The starting design was a 68-residue minibinder against an HTH asnC-type domain-containing protein.

Target sequence: MNLDETDRKILNKLQTDGRITNQDLAKHCNLSPSACFDRTRKLRDNGYISSYVALLGPHLNQRPLLIFIEVLLNRTTGDIFRQFAEATRRQRDILECHMVAGGFDYLIKVRMKDMAAYRKFLAEELVDMPGVRETRTYAVLEEVKSTTALPL

Starting binder: QTKEDNLLVLFLMLVYRDEDGRLIAILDYKFRAATRIRRVVFDDSDPDDADRAVAVWTAVLERYREAR

All structures and changes in binding described here were computed, and none was confirmed by measurement.

The binder's first strand paired with a target strand, forming backbone hydrogen bonds from Met13 to target Thr137 and from Val15 to target Thr135. Its helix laid Val54, Trp57 and Leu61 over target Met115, Ala116, Arg119 and Ala139. Around this core, binder Arg17, Asp44 and Arg68 formed salt bridges with target Asp128, Arg119 and Glu142, respectively.

## Mutant 1

Leu8→Phe/Met13→Gln changed a loop residue touching target Leu141 and a strand residue resting against target Tyr118 and Thr137. Compared with the start, it was predicted to reduce affinity. No reliable pose emerged. Putting a polar amide among largely nonpolar neighbours may have been costly, but the two effects could not be separated.

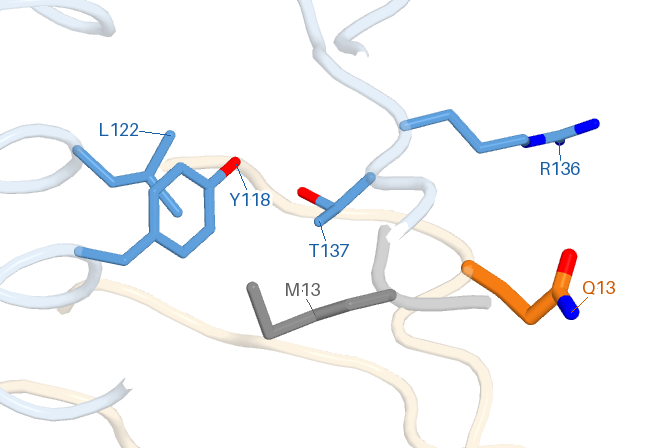
Met13→Gln, with the old side chain gray, the new one orange, and target Tyr118, Leu122, Arg136 and Thr137 blue. The close-ups each come from a single predicted structure, whose polar contacts are dashed; only those that persist from model to model count as bonds in the text.

## Mutant 2

Leu8→Tyr/Tyr64→Asn replaced a loop residue and a helix residue that both touched target Leu141. The pair seemed about binding-neutral in the prediction, and the start was kept. The binder's placement was too uncertain to interpret.

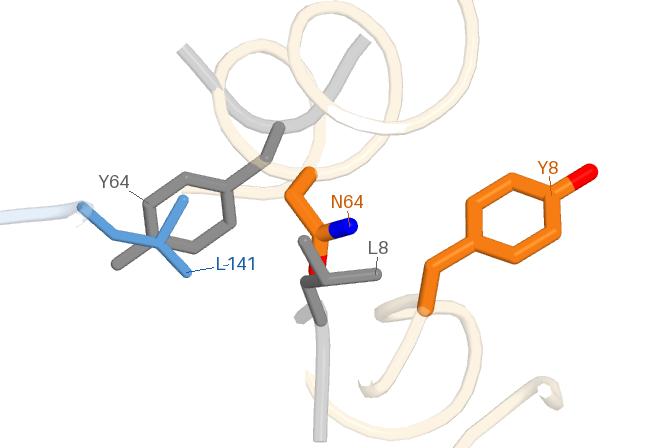
Leu8→Tyr/Tyr64→Asn with target Leu141.

## Mutant 3

Leu14→Phe/Ala50→Tyr enlarged a strand residue lying against target Glu134 and Arg136 and a helix residue that grazed target Arg119. Predicted affinity fell relative to the start. Either ring may have crowded the interface, though there was no dependable pose to check.

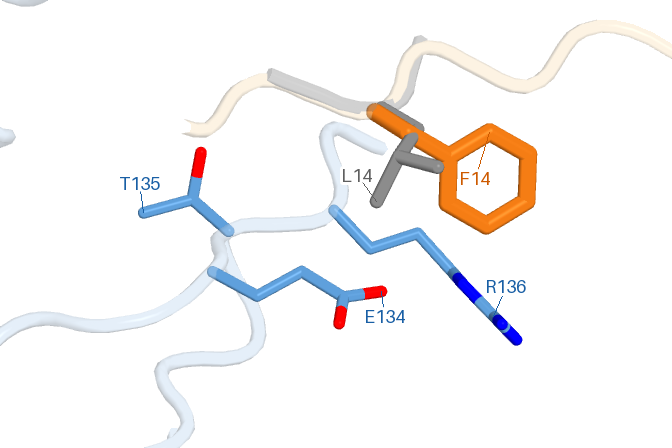
Leu14→Phe with target Glu134, Thr135 and Arg136.

## Mutant 4

Leu12→Thr altered a strand residue that leaned on target Tyr138. In the model, it made the binder far stickier, and this became the best design so far. Thr12 kept the Tyr138 contact and added packing and a hydrogen bond with target Arg136. Binder Met13 shifted its packing to target Met115, while binder Trp57 left target Arg119 for Leu65 and Ala139. The hydroxyl probably suited this partly polar face, and threonine's preference for strands may have steadied the pairing.

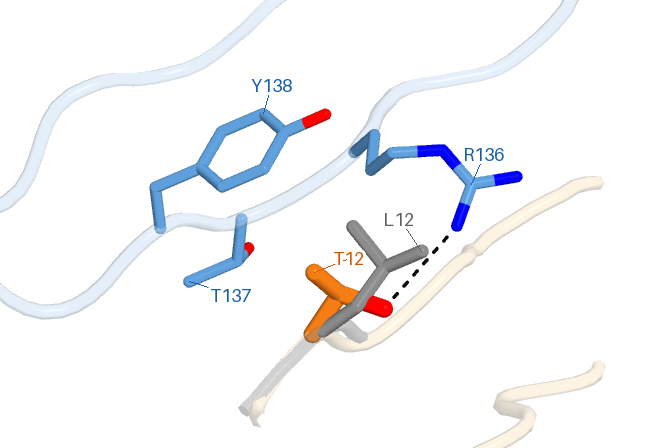
Leu12→Thr with target Arg136, Thr137 and Tyr138.

## Mutant 5

Leu14→Arg, made with Thr12 in place, put a charge where leucine had touched target Glu134 and Arg136. Compared with the best design so far, it was predicted to reduce affinity. Arg14 lost the Glu134 contact and lay against Arg136, suggesting repulsion between the positive charges.

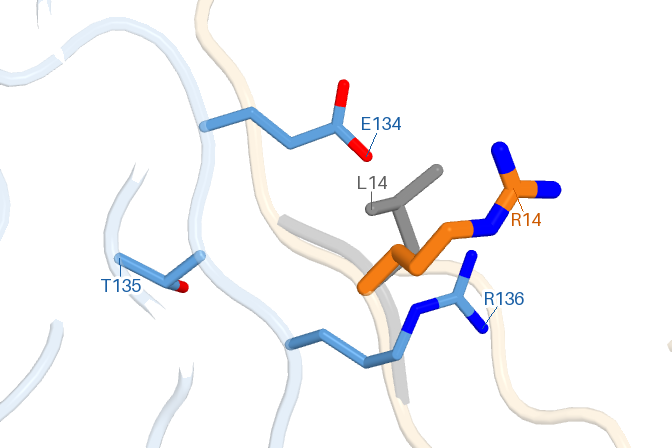
Leu14→Arg with target Glu134, Thr135 and Arg136.

## Mutant 6

Leu14→Arg/Tyr64→Asp repeated that strand substitution and replaced the helix tyrosine beside target Leu141. The pair seemed to hurt modelled binding. Asp64 still touched Leu141, and Arg14 now formed a salt bridge with target Glu134. It remained near target Arg136, however, which may have offset the attraction.

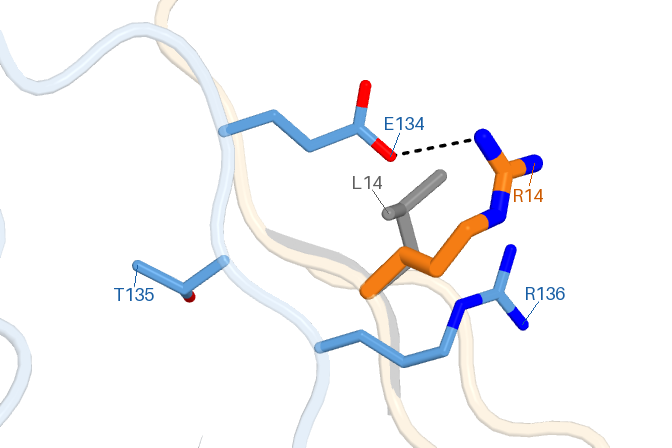
Leu14→Arg in the double mutant, with target Glu134, Thr135 and Arg136.

## Mutant 7

Phe11→Tyr/Arg17→Lys changed two strand residues, the first touching target Ala139 and the second paired with target Asp128. Predicted affinity fell sharply. Both interactions survived, but binder Met13 and Val54 lost contact with target Met115, and binder Trp57 traded target Leu65 for Arg119. The added hydroxyl may have disturbed this nonpolar patch, although the lysine could also have been responsible.

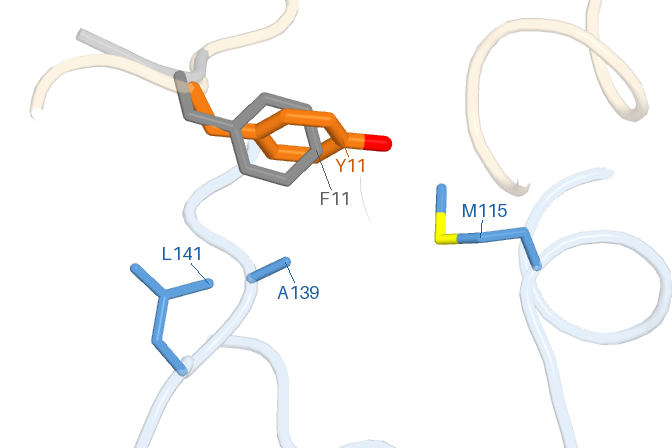
Phe11→Tyr with target Met115, Ala139 and Leu141.

## Mutant 8

Met13→Gln, now alone, replaced the strand side chain that reached target Met115. In the model, it left the binder far less sticky. The backbone hydrogen bond to target Thr137 held and binder Asp44 gained one to target Arg119, but the Met115 contact disappeared. Since glutamine is close to methionine in size, polarity was the likely problem.

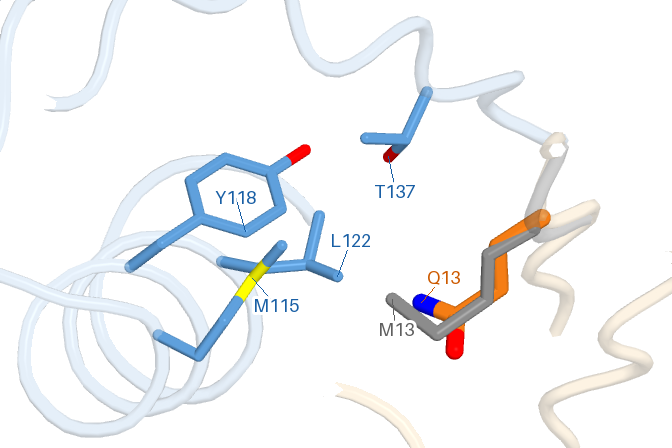
Met13→Gln with target Met115, Tyr118, Leu122 and Thr137.

## Mutant 9

Met13→Ile/Val15→Ser changed both strand-pairing residues, whose side chains had touched target Met115 and Leu122, respectively. The pair was predicted to enhance affinity and was carried forward. Both backbone hydrogen bonds remained, Ile13 settled against target Thr137, and Ser15 still met Leu122. Binder Phe11 gained target Met115 and binder Trp57 returned to target Arg119, while binder Leu14 lost target Arg136. A nonpolar, strand-favoring residue at 13, a smaller one at 15, or both may have improved the fit.

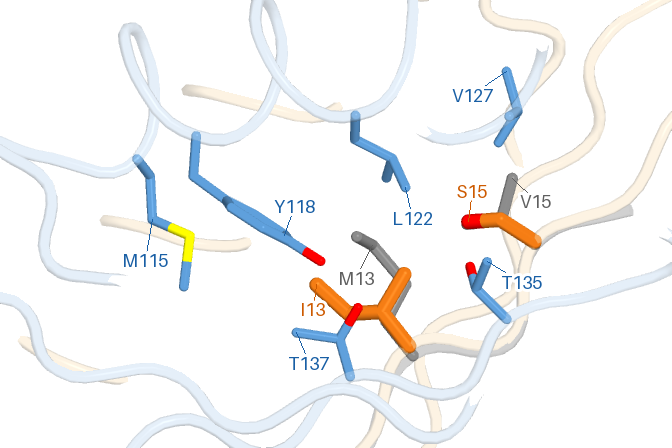
Met13→Ile/Val15→Ser with target Met115, Leu122, Thr135 and Thr137.

## Mutant 10

Phe11→Tyr/Ile13→Asn added polarity to the strand where phenylalanine covered target Met115 and Ala139 and isoleucine met target Thr137. It seemed to hurt predicted binding badly. No trustworthy pose was obtained, but the result agreed with earlier losses involving more polar residues at these positions.

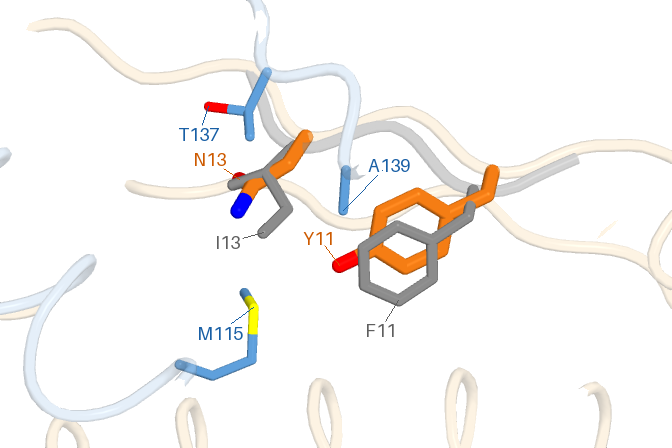
Phe11→Tyr/Ile13→Asn with target Met115, Thr137 and Ala139.

## Mutant 11

Tyr16→Glu replaced a strand aromatic that rested on target Glu134. Computed affinity fell relative to the best design so far. Glu16 stayed next to Glu134, and repulsion between the carboxylates probably outweighed a restored contact between binder Leu14 and target Arg136.

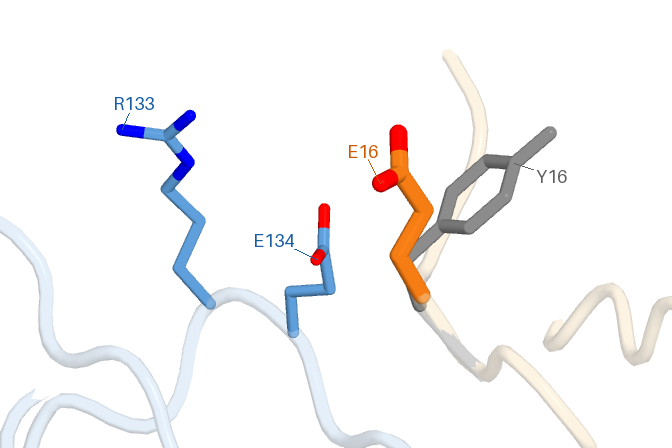
Tyr16→Glu with target Arg133 and Glu134.

## Mutant 12

Trp57→Arg removed the helix indole that lay across target Met115 and Arg119. The modelled binder became far less sticky and could not be placed with confidence. The substitution probably sacrificed a broad nonpolar surface while bringing a like charge toward Arg119.

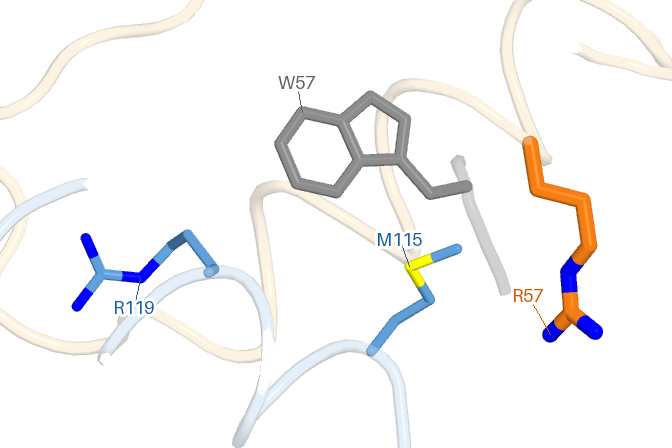
Trp57→Arg, laid onto the earlier design's pose, with target Met115 and Arg119.

## Mutant 13

Ala50→Glu put an acid at a helix position touching target Arg119. It was predicted to reduce affinity. Glu50 formed a salt bridge with Arg119, but binder Asp44 lost its own. The new pair apparently displaced the existing one, while requiring room for a larger side chain.

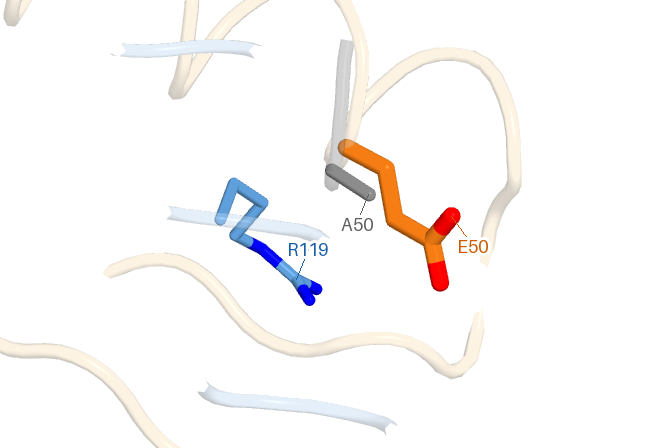
Ala50→Glu with target Arg119.

## Mutant 14

Leu8→Trp/Ser15→Ile enlarged the loop residue on target Leu141 and the strand residue on target Leu122. The pair seemed to hurt computed binding severely. Trp8 found no stable contact, while Ile15 stayed on Leu122. Losing the loop contact or adding bulk at 15 could explain the drop, which came despite a salt bridge regained between binder Arg68 and target Glu142.

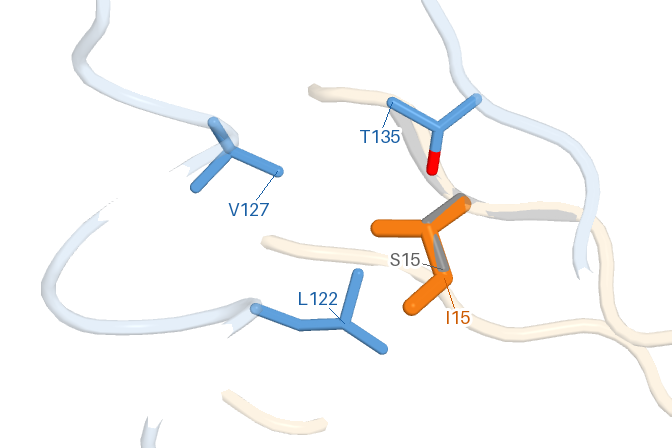
Ser15→Ile with target Leu122, Val127 and Thr135.

## Mutant 15

Ser15→Leu changed only the strand residue facing target Leu122. Predicted affinity fell. Leu15 kept that contact and the backbone hydrogen bond, and even reached target Val127, so the contacts did not explain the loss. One possibility was that a small side chain let the strands sit together more comfortably.

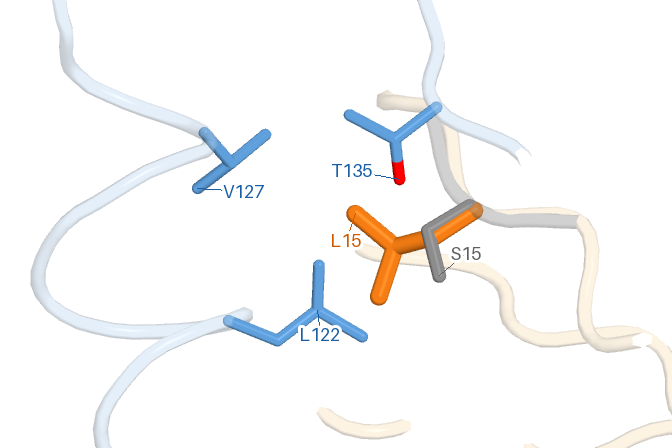
Ser15→Leu with target Leu122, Val127 and Thr135.

## Mutant 16

Ser15→Ala/Tyr64→Asp removed a strand hydroxyl beside target Leu122 and a helix aromatic beside target Leu141. In the model, the binder became stickier, and both substitutions were kept. The contacts were unchanged and offered no explanation. Alanine may have suited Leu122 by being both small and nonpolar, but its effect was not separated from that of Asp64.

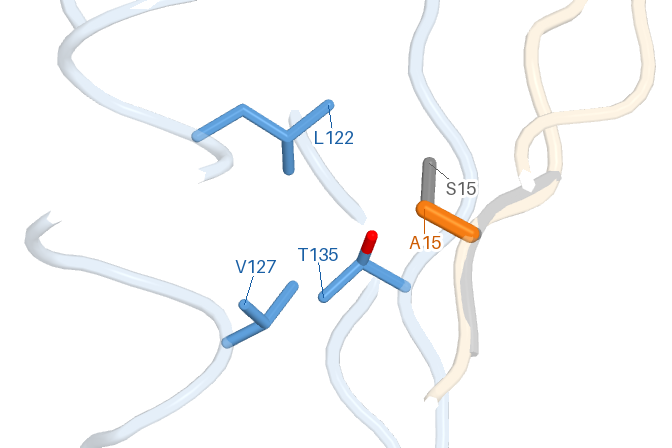
Ser15→Ala with target Leu122, Val127 and Thr135.

## Mutant 17

Ala50→Gln/Thr58→Met lengthened two helix residues, one against target Arg119 and one just brushing target Met115. Compared with the best design so far, it was predicted to reduce affinity greatly. Gln50 and Met58 contacted those same residues, but binder Asp44 lost its packing with Arg119 and binder Phe11 lost Met115. The longer side chains may have pushed useful neighbours aside.

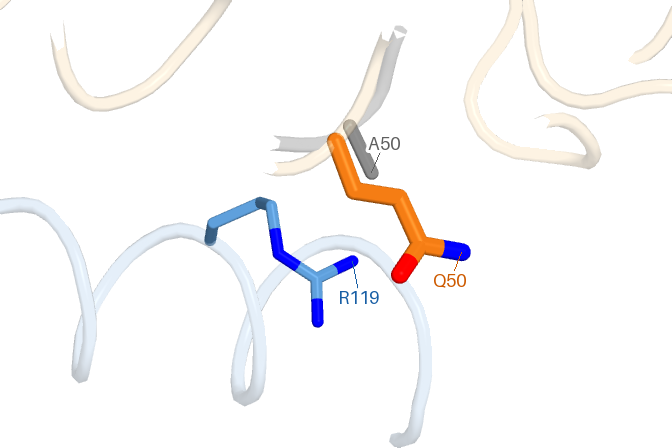
Ala50→Gln with target Arg119.

## Mutant 18

Asp64→Phe/Arg68→Met replaced charged residues in the helix and terminal loop, both touching target Leu141. The pair seemed to hurt predicted binding. Phe64 kept the contact, whereas Met68 had no consistent partner. Losing the arginine's contact may have mattered, though neither substitution was made alone.

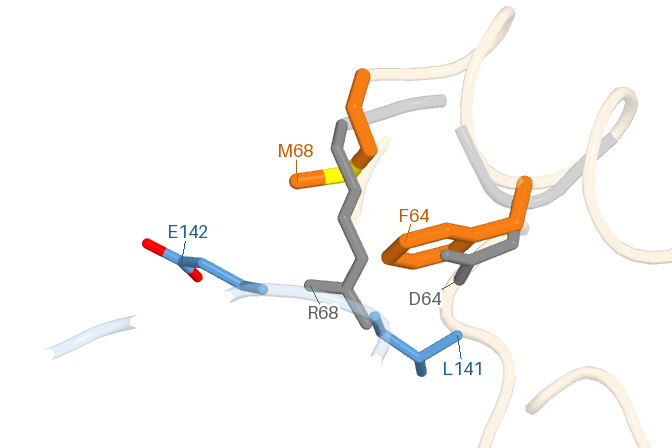
Asp64→Phe/Arg68→Met with target Leu141 and Glu142.

## The final design

The best design overall was mutant 16, which carried Leu12→Thr/Met13→Ile/Val15→Ala/Tyr64→Asp relative to the start. It was predicted to bind far better than the starting design, with a confidently modelled interface.

Final binder: QTKEDNLLVLFTILAYRDEDGRLIAILDYKFRAATRIRRVVFDDSDPDDADRAVAVWTAVLERDREAR

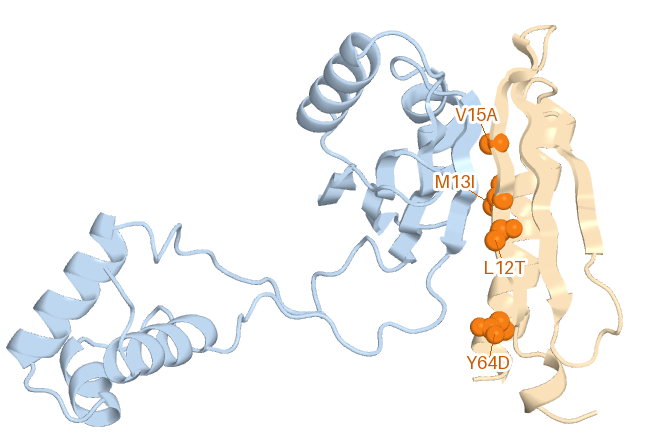
The final complex, with the target pale blue, the binder pale orange, and side chains that differ from the start as orange spheres.

## What this target wants

The predictions favored a binder strand paired with target Thr135 and Thr137. The clearest single gain came from threonine at binder position 12, beside target Tyr138. Its hydrogen bond to target Arg136 was absent from the final model, so its strand preference may have mattered too. On the strand's other face, the favored binder residues were phenylalanine at 11, a nonpolar side chain such as isoleucine at 13, and a small one such as alanine at 15. Near target Glu134 and Arg136, the binder's uncharged Leu14 and Tyr16 fared better than the charged replacements tried.

On the binder helix, the predictions favored tryptophan at 57 over target Met115 and Arg119, and alanine at 50, which left binder Asp44 paired with Arg119. Binder Leu23, Val54 and Leu61 supplied further nonpolar contacts but were never varied. Binder Arg17 held target Asp128, and binder Leu8, Asp64 and Arg68 surrounded target Leu141. Like Phe11, these four were changed only in combinations, so their preferences were less certain.

The predictions argued against polar side chains at binder position 13, bulk at 15 or 50, and like charges beside target Glu134 or Arg136. They also disfavored new contacts at target Met115 or Arg119 that came at the expense of existing ones.